# Designing a minibinder for a Bacteroidota Hsp90 activator homologue domain

A phenylalanine in a loop is the landmark of this binding site, which also takes in neighbouring loops, a methionine on a strand and one face of a helix. The target is an Activator of Hsp90 ATPase homologue 1/2-like C-terminal domain-containing protein from Bacteroidota.

Target sequence: MEIIFVETKYIKKMNNYTYTFETSRSAKEIFELLLTIKKWWSGIHNETITGNSLQLNDEFSFSAGGGMHFSKQKLVELIPDTKIVWLVTESNLSFLDNPTEWENTKLVFNIFEKGGKTHVQFSHVGLNQQIECYEGCSTAWTQYLHNLKNKLNSI

Starting minibinder, 83 residues: QSIEERIAELEAEIAALEIKLPIIEPKRKEAKEAGENTSGVDDEIEQLKLKLKYLYNMAYALKKRLTKKLKKKKRERRRRRRR

The predicted pose of the binder on its target:
Amino acid sequence: MEIIFVETKYIKKMNNYTYTFETSRSAKEIFELLLTIKKWWSGIHNETITGNSLQLNDEFSFSAGGGMHFSKQKLVELIPDTKIVWLVTESNLSFLDNPTEWENTKLVFNIFEKGGKTHVQFSHVGLNQQIECYEGCSTAWTQYLHNLKNKLNSI
Amino acid sequence: QSIEERIAELEAEIAALEIKLPIIEPKRKEAKEAGENTSGVDDEIEQLKLKLKYLYNMAYALKKRLTKKLKKKKRERRRRRRR
């Protein structure tokens, strides 16, 4: 009887979408800017943002692409100059077979100073390669966050 | 608004953006040949490409849904004709 060596099938590691950048702006400046949703999550896909985003338990809605992308976020963690976490409480990505797939995912910003620079790390916890919109939604995140990075670092 | 109408709107937006790249890319080439900083126009090109990629993904997803809708409608017409 031949021993069948089944090569361990590479289990594709599911990585949450992450975007990281550096800036010479202070952690306080970045923290305050990120709480002002209209300043960074706008200007690309005809977005409408309604609600509040300054205090723990505040909620805002985001609508883009003629309403094909709708989500509602609740501020569930807020550590001054350091961390912002939004829980996605509602999702209607109406172009998808599973329009609610963002629900119970989290939008996470970590901010820290190192080497004379402020580092900003964004992660969408629950947005991985198994999610229907991963390619499209990751592309949109990169648009918004790359635009934010460039605005902060322009001379 | 129907799925077909949303697809048509996306395809119109895609076509409009696809026209912009041939206009902007020569401007980048001219700036580079003139020794100018191209970082601003490089960013504009990158943002257009990302927007097109996103719109392609949206259109693909809607077309997949339309195919499913048409197959369901065909099955329902067959059932009604048998009654």

All structures and outcomes here are computed predictions, untested by experiment.

The binder meets the target mainly through its second helix, with Arg6 and Leu10 reaching in from the first. Each variant is built on the best design so far, the incumbent, and compared with it. Changes are always to the binder and carry forward only when a variant becomes the incumbent.

1. Is Gln47Met with Leu62Ala and Lys68Ala an upgrade? No, it is a predicted downgrade. In the starting design, Gln47 only grazes the target, Leu62 rests against target Phe95, and Lys68 forms a salt bridge with target Asp97. The variant cannot be placed reliably, so its contacts are unknown. Alanine plausibly gives up both the nonpolar packing and the charge pairing, though no change can be blamed individually.

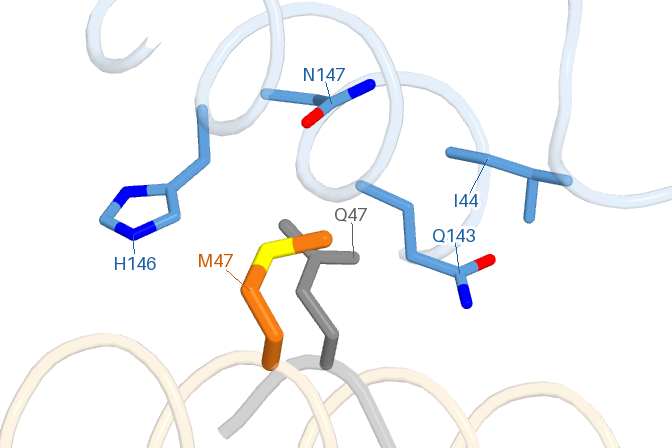
Gln47Met is shown with the old side chain in gray, the new one in orange, and target Ile44, Gln143, His146 and Asn147 in blue. In every panel, a dashed line is a polar contact in that particular model; the text follows the consensus of the predictions, so the two can differ.

2. Is Asn57Ile tolerated without loss of affinity? Yes, and predicted affinity even improves greatly. Asn57, on the second helix, lies against target Gly136. Isoleucine keeps that contact and extends it to target Glu135, while binder Leu50 leaves target Thr139. Glycine has no side chain to cover the target helix, so a branched nonpolar group probably fits there better than an amide that must shed water. This variant becomes the incumbent.

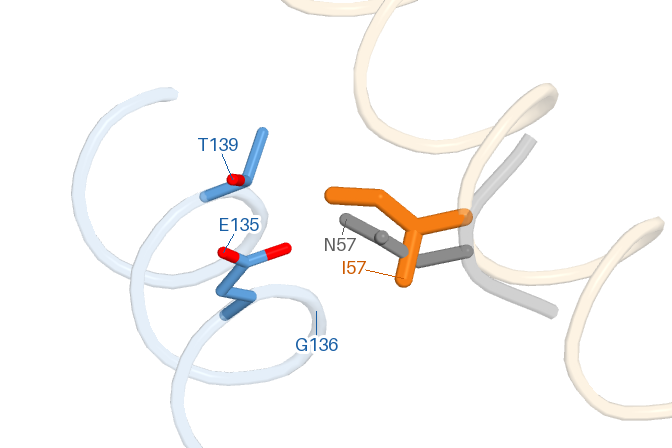
Asn57Ile is shown with target Glu135, Gly136 and Thr139.

3. Would Glu46Arg, Leu50Thr and Lys51Arg together be expected to raise or lower binding? Lower it, most likely, and by a lot. In the incumbent, Leu50 sits against target Thr142 and Gln143, whereas Glu46 and Lys51 hardly reach the target. No dependable pose emerges for the variant. Shrinking the leucine to a polar threonine is a reasonable suspect, but the arginines may contribute.

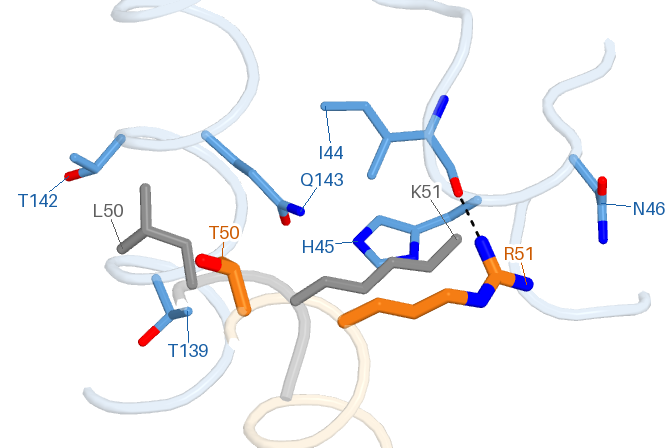
Leu50Thr and Lys51Arg appear with target Ile44, His45, Asn46, Thr139, Thr142 and Gln143.

4. Would Glu46Ile with Ala61Leu hurt how this binder sticks? No, it is predicted to help. Glu46 only brushes target His146, as Ala61 does target Phe95, and both replacements settle against those rings. Binder Tyr54 also picks up target Thr139. Covering ring surfaces with nonpolar side chains is the likely benefit, although each change's share is unknown. Both pass into the new incumbent.

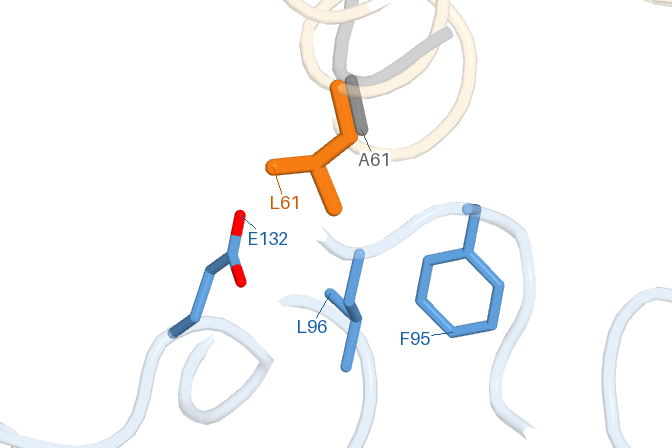
Ala61Leu is shown with target Phe95, Leu96 and Glu132.

5. Do Val41Phe, Asp43Asn and Tyr60Arg make a stronger binder, a weaker one, or no difference? No real difference is predicted. Position 41 has no lasting target contact either way, and Asn43 keeps aspartate's hydrogen bonds to target His146 and Asn150. Arg60 forms a salt bridge with target Glu135 where tyrosine is unengaged, and binder Lys51 gains a hydrogen bond to the backbone of target Ile44. Added contacts need not improve a design, and the incumbent stays.

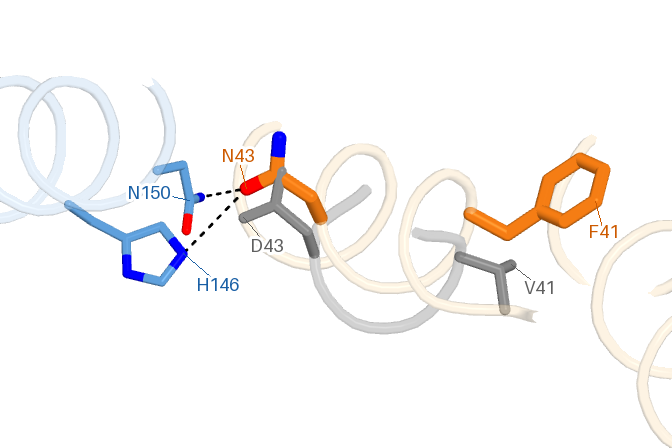
Asp43Asn and Val41Phe appear with target His146 and Asn150.

6. How do Asp43Asn, Leu48Ile and Lys51Gln affect the bound state? The modelled bound state is stabilised. Asn43 again keeps its partners, and position 48 has no steady contact before or after. Lys51 only skims target Ile44 and Gln143, but Gln51 hydrogen-bonds to Gln143; meanwhile binder Tyr54 loses target Gly136 and Thr139. Pairing neutral amides, each able to donate and accept, may explain the gain, though Lys51Gln is not tested alone. All three changes join the incumbent.

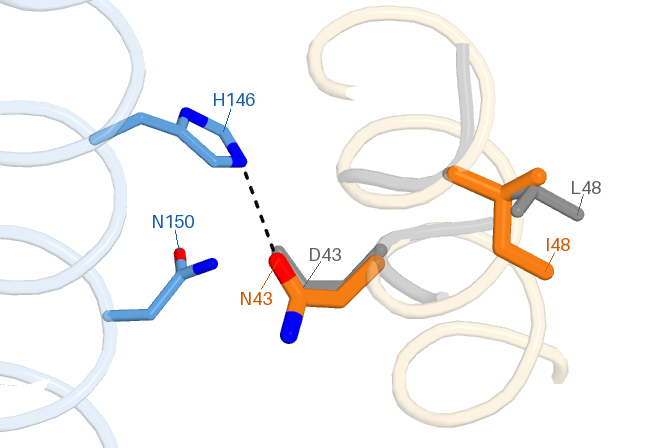
Asp43Asn and Leu48Ile appear with target His146 and Asn150.

7. Is Tyr60Arg by itself an upgrade? No, the prediction is more of a sidegrade. Tyr60 has no steady partner, and arginine once more pairs with target Glu135. A surface salt bridge competes with water for both charges, which may be why it brings no net benefit. Tyrosine stays.

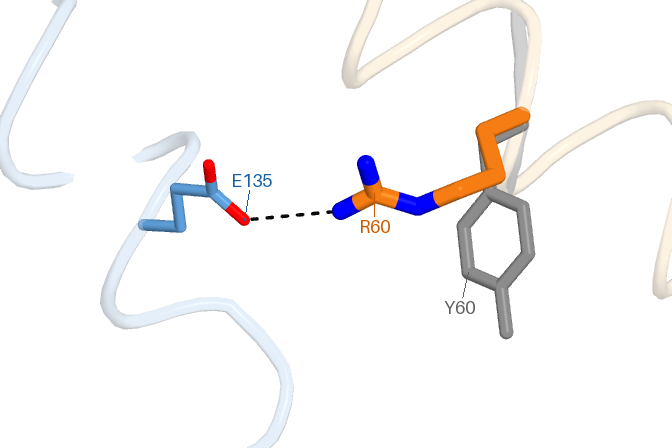
Tyr60Arg is shown with target Glu135.

8. Are Ile46Val, Leu61Gln and Leu62Met tolerated without loss of affinity? No, predicted affinity falls. Val46 still meets target His146, and Gln61 still meets target Phe95, now with a polar side chain. Met62 only grazes target Met68 and Phe95, where leucine fits closely, and binder Arg65 stops packing against target Leu96. Poorer nonpolar cover around the phenylalanine is the likeliest reading.

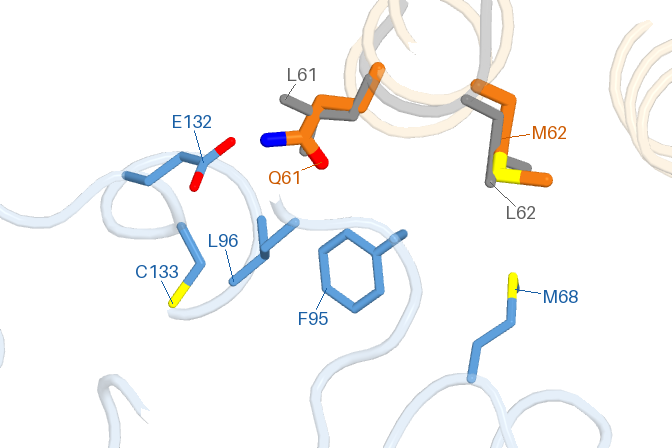
Leu61Gln and Leu62Met appear with target Met68, Phe95, Leu96, Glu132 and Cys133.

9. Relative to the incumbent, would Met58Glu with Arg65Gly raise or lower binding? It is expected to lower it sharply. Met58 lies against target Met68 and Phe95, whereas glutamate merely brushes target Gly65. Arg65 hydrogen-bonds to the backbone of target Ser94 and Leu96, leans on Phe95 and Leu96, and pairs with Asp97; glycine keeps none of this. Binder Arg6 also loses its hydrogen bonds to the target backbone. A charge probably suits the greasy patch poorly, and glycine may loosen the helix, but the effects cannot be separated.

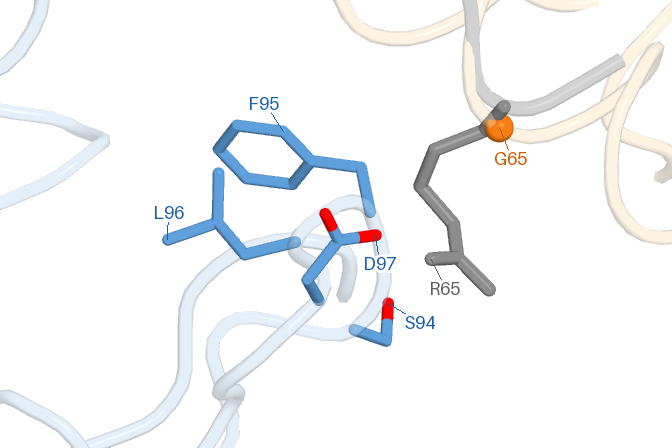
Arg65Gly is shown with target Ser94, Phe95, Leu96 and Asp97.

10. Would Tyr54Asn with Ile57Met hurt the binder's hold? Yes, it is predicted to hurt badly. Tyr54 covers target His45 and Ala140, while the smaller asparagine instead touches target Thr139 and hydrogen-bonds to the Gly136 backbone. Met57 scarcely meets target Glu135 and Gly136, where isoleucine sits snugly. Elsewhere, binder Gln47 gains a hydrogen bond to the target Gln143 backbone, Arg6 loses its bond to target Gly65, and Leu62 leaves target Met68. The new hydrogen bonds apparently cannot replace well-shaped packing.

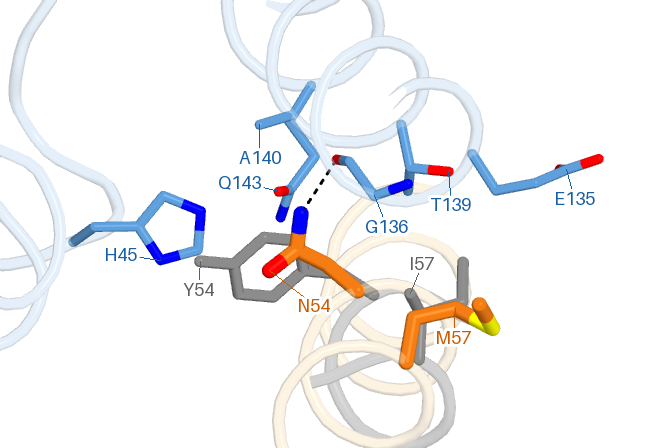
Tyr54Asn and Ile57Met appear with target His45, Glu135, Gly136, Thr139, Ala140 and Gln143.

11. Where does Leu50Phe with Lys64Tyr belong: stronger, weaker or unchanged? It is a weaker binder in the prediction. Phe50 keeps leucine's contacts with target Thr142 and Gln143 and reaches His146, which loses its hydrogen bond to binder Asn43. Tyr64 trades lysine's salt bridge with target Glu132 for a faint touch on Asp97. Although binder Tyr54 regains target Gly136, crowding by the new ring at 50, the lost charge pair, or both may outweigh it.

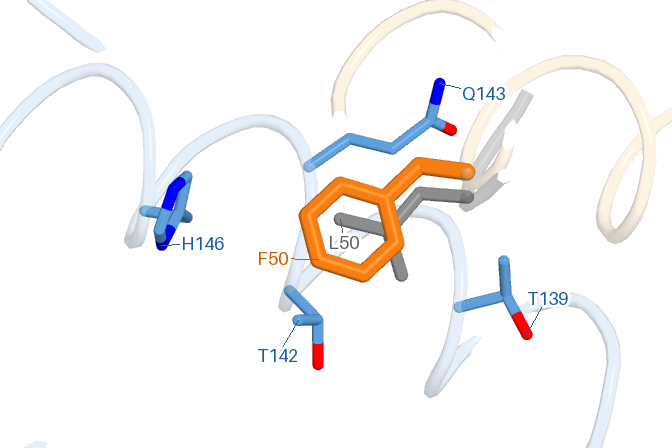
Leu50Phe is shown with target Thr139, Thr142, Gln143 and His146.

12. What does Leu62Ala with Lys68Met do to the bound state? The computed bound state is destabilised. Alanine falls short of target Met68 and Phe95, and methionine cannot keep lysine's salt bridge with target Asp97. Binder Arg6 also loses its bonds to the target backbone, and Arg65 its packing against target Leu96. This echoes the first variant, but positions 62 and 68 change together both times, so either could be responsible.

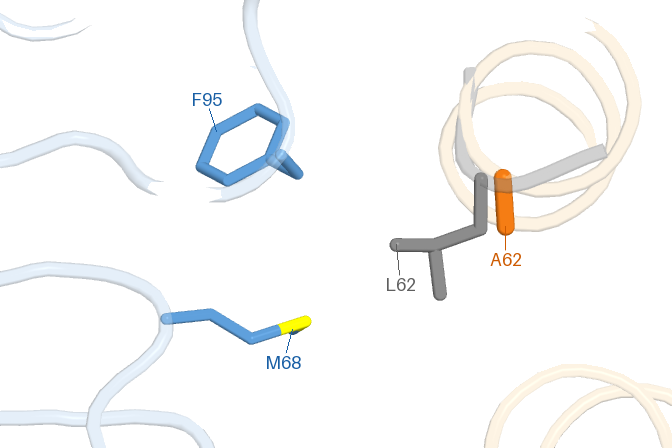
Leu62Ala is shown with target Met68 and Phe95.

13. Is Lys32Val an upgrade? No, it is a predicted sidegrade. Position 32 lies on the first helix, and neither lysine nor valine makes steady contact with the target. The interface presumably has little means of sensing the swap, and the incumbent stands.

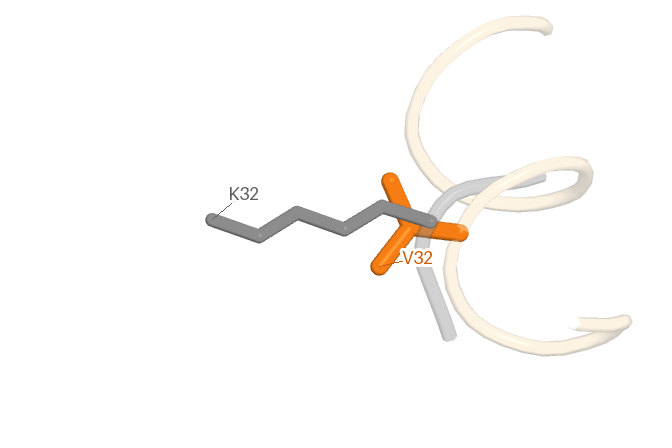
Lys32Val is shown with no target residue near enough to draw.

14. Is Arg6Met with Gln47Tyr tolerated without loss of affinity? Yes, with predicted affinity about unchanged. Met6 keeps arginine's contact with target Met68 but cannot hydrogen-bond to the backbone of Gly65 and Gly66. Where Gln47 hardly reaches, tyrosine lies against target His146 and hydrogen-bonds to Asn147 and Asn150. Binder Arg65 loses its bond to target Ser94. Gains and losses may cancel, or each may simply be small.

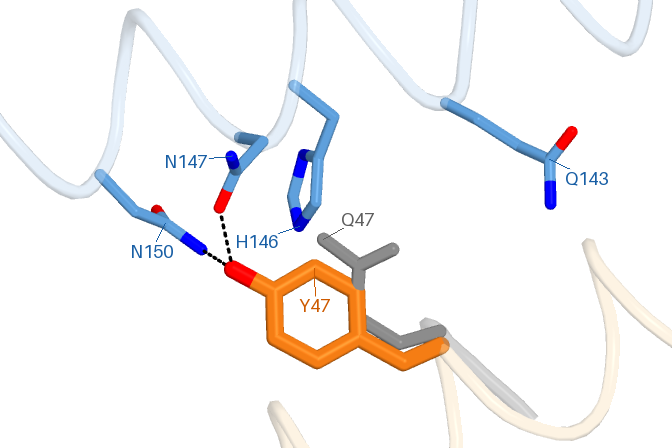
Gln47Tyr is shown with target Gln143, His146, Asn147 and Asn150.

15. Would Asn43Phe with Arg65Ile be expected to raise or lower binding? Neither; it would likely stay much the same. Phe43 exchanges hydrogen bonds for packing against target His146, Asn147 and Asn150. Ile65 gives up arginine's hydrogen bonds and salt bridge but lies against target Phe95, Leu96 and Asp97. Nonpolar contact seems able to stand in for polar bonds here, although one change could be masking the other.

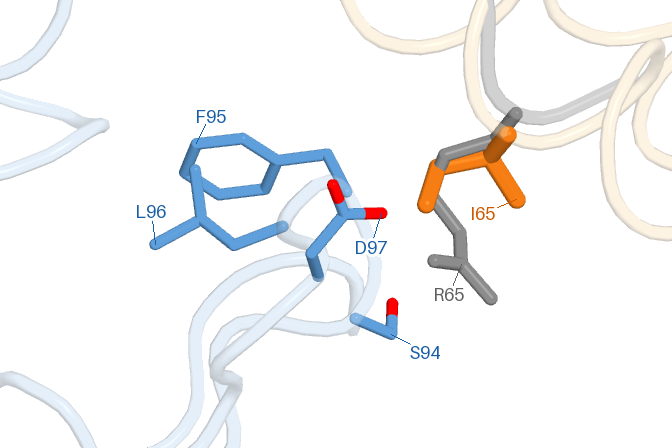
Arg65Ile is shown with target Ser94, Phe95, Leu96 and Asp97.

16. Would Arg6Ile, Ile46Thr and Leu61Val hurt how the binder sticks? No, they are predicted to have no real effect. Ile6 drops the backbone hydrogen bonds yet stays on target Met68, Thr46 stays on target His146, and Val61 on target Phe95. Elsewhere, binder Met58 leaves target Met68, Leu62 leaves target Phe95, and Lys64 loses its bridge to target Glu132. The contacts do not explain why these losses cost so little.

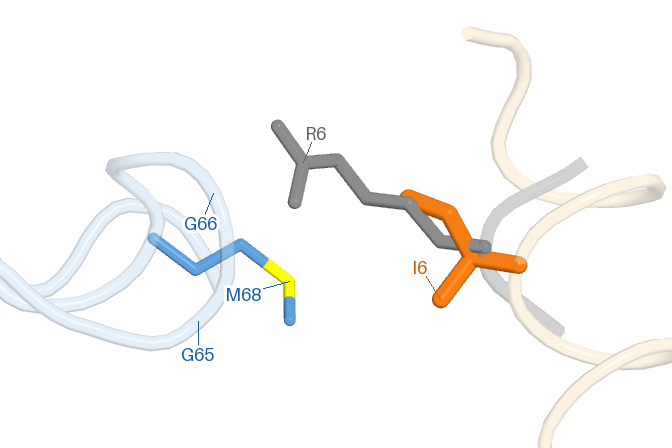
Arg6Ile is shown with target Gly65, Gly66 and Met68.

17. Is the binder with Arg6Leu and Lys64His stronger, weaker or unchanged? Essentially unchanged, by the prediction. Leu6 keeps target Met68 without arginine's hydrogen bonds, and His64 replaces the salt bridge to target Glu132 with a hydrogen bond to Asp97. Binder Arg65 loses its bond to target Ser94. Alongside the earlier variants, this suggests that the polar contacts of Arg6 and Lys64 are replaceable.

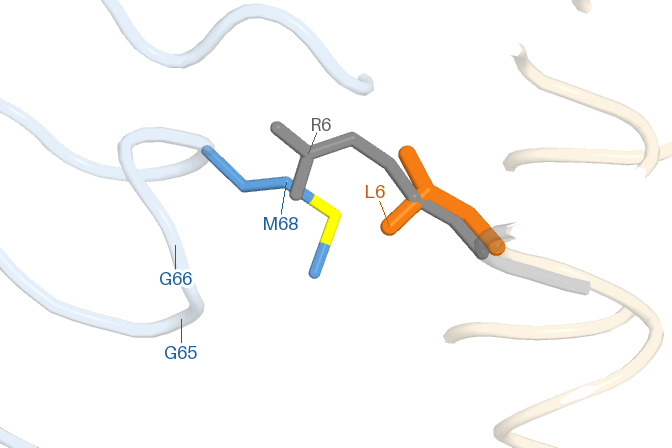
Arg6Leu is shown with target Gly65, Gly66 and Met68.

18. How would you characterise the impact of Asn43His with Ile46Leu on the bound state? The modelled bound state is about as stable as before. His43 keeps the hydrogen bond to target His146, bonds to Asn147 in place of Asn150, and lies against these residues too. Leu46 covers target His146 as isoleucine does. Similar chemistry on the same patch probably accounts for the tie, and the incumbent stays.

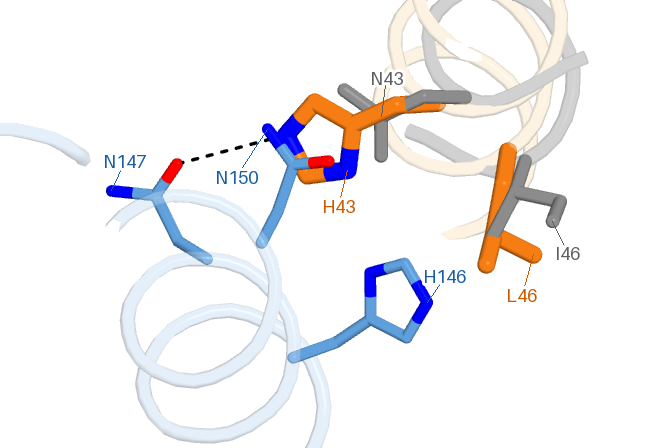
Asn43His and Ile46Leu appear with target His146, Asn147 and Asn150.

The best design overall is the sixth variant, which carries Asp43Asn, Glu46Ile, Leu48Ile, Lys51Gln, Asn57Ile and Ala61Leu. It is predicted to bind far better than the start, with a confidently modelled interface.

Final sequence: QSIEERIAELEAEIAALEIKLPIIEPKRKEAKEAGENTSGVDNEIIQIKLQLKYLYIMAYLLKKRLTKKLKKKKRERRRRRRR

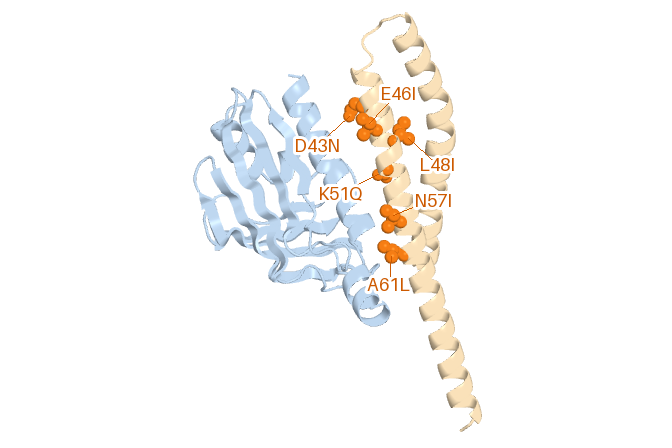
The final complex shows the target in pale blue and the binder in pale orange, with side chains that differ from the start as orange spheres.

The predictions favor a second helix that lays well-fitted nonpolar side chains along the site. The clearest case is binder Ile57 over target Glu135 and Gly136, the only gain traced to a single change. Binder Met58, Leu61 and Leu62 cover the patch around target Phe95 and Met68, with valine also accepted at 61. Along the target helix, the favored binder residues are Tyr54 against Ala140 and the loop residue His45, Leu50 against Thr142 and Gln143, and an uncharged side chain at 46, such as isoleucine or leucine, against His146. These preferences are inferred from grouped changes.

Among polar contacts, the predictions favor keeping binder Gln51 with target Gln143 and, tentatively, Lys68 with target Asp97. Binder positions 6, 43 and 65 accept polar or nonpolar side chains that still reach the target, and 64 accepts histidine, while an extra salt bridge from 60 brings no evident gain. The losing variants suggest what to avoid: charged or polar groups at 58 and 61, small replacements at 50, 54, 62 and 65, flexible methionine at 57 or 62, and aromatic rings at 50 and 64 together.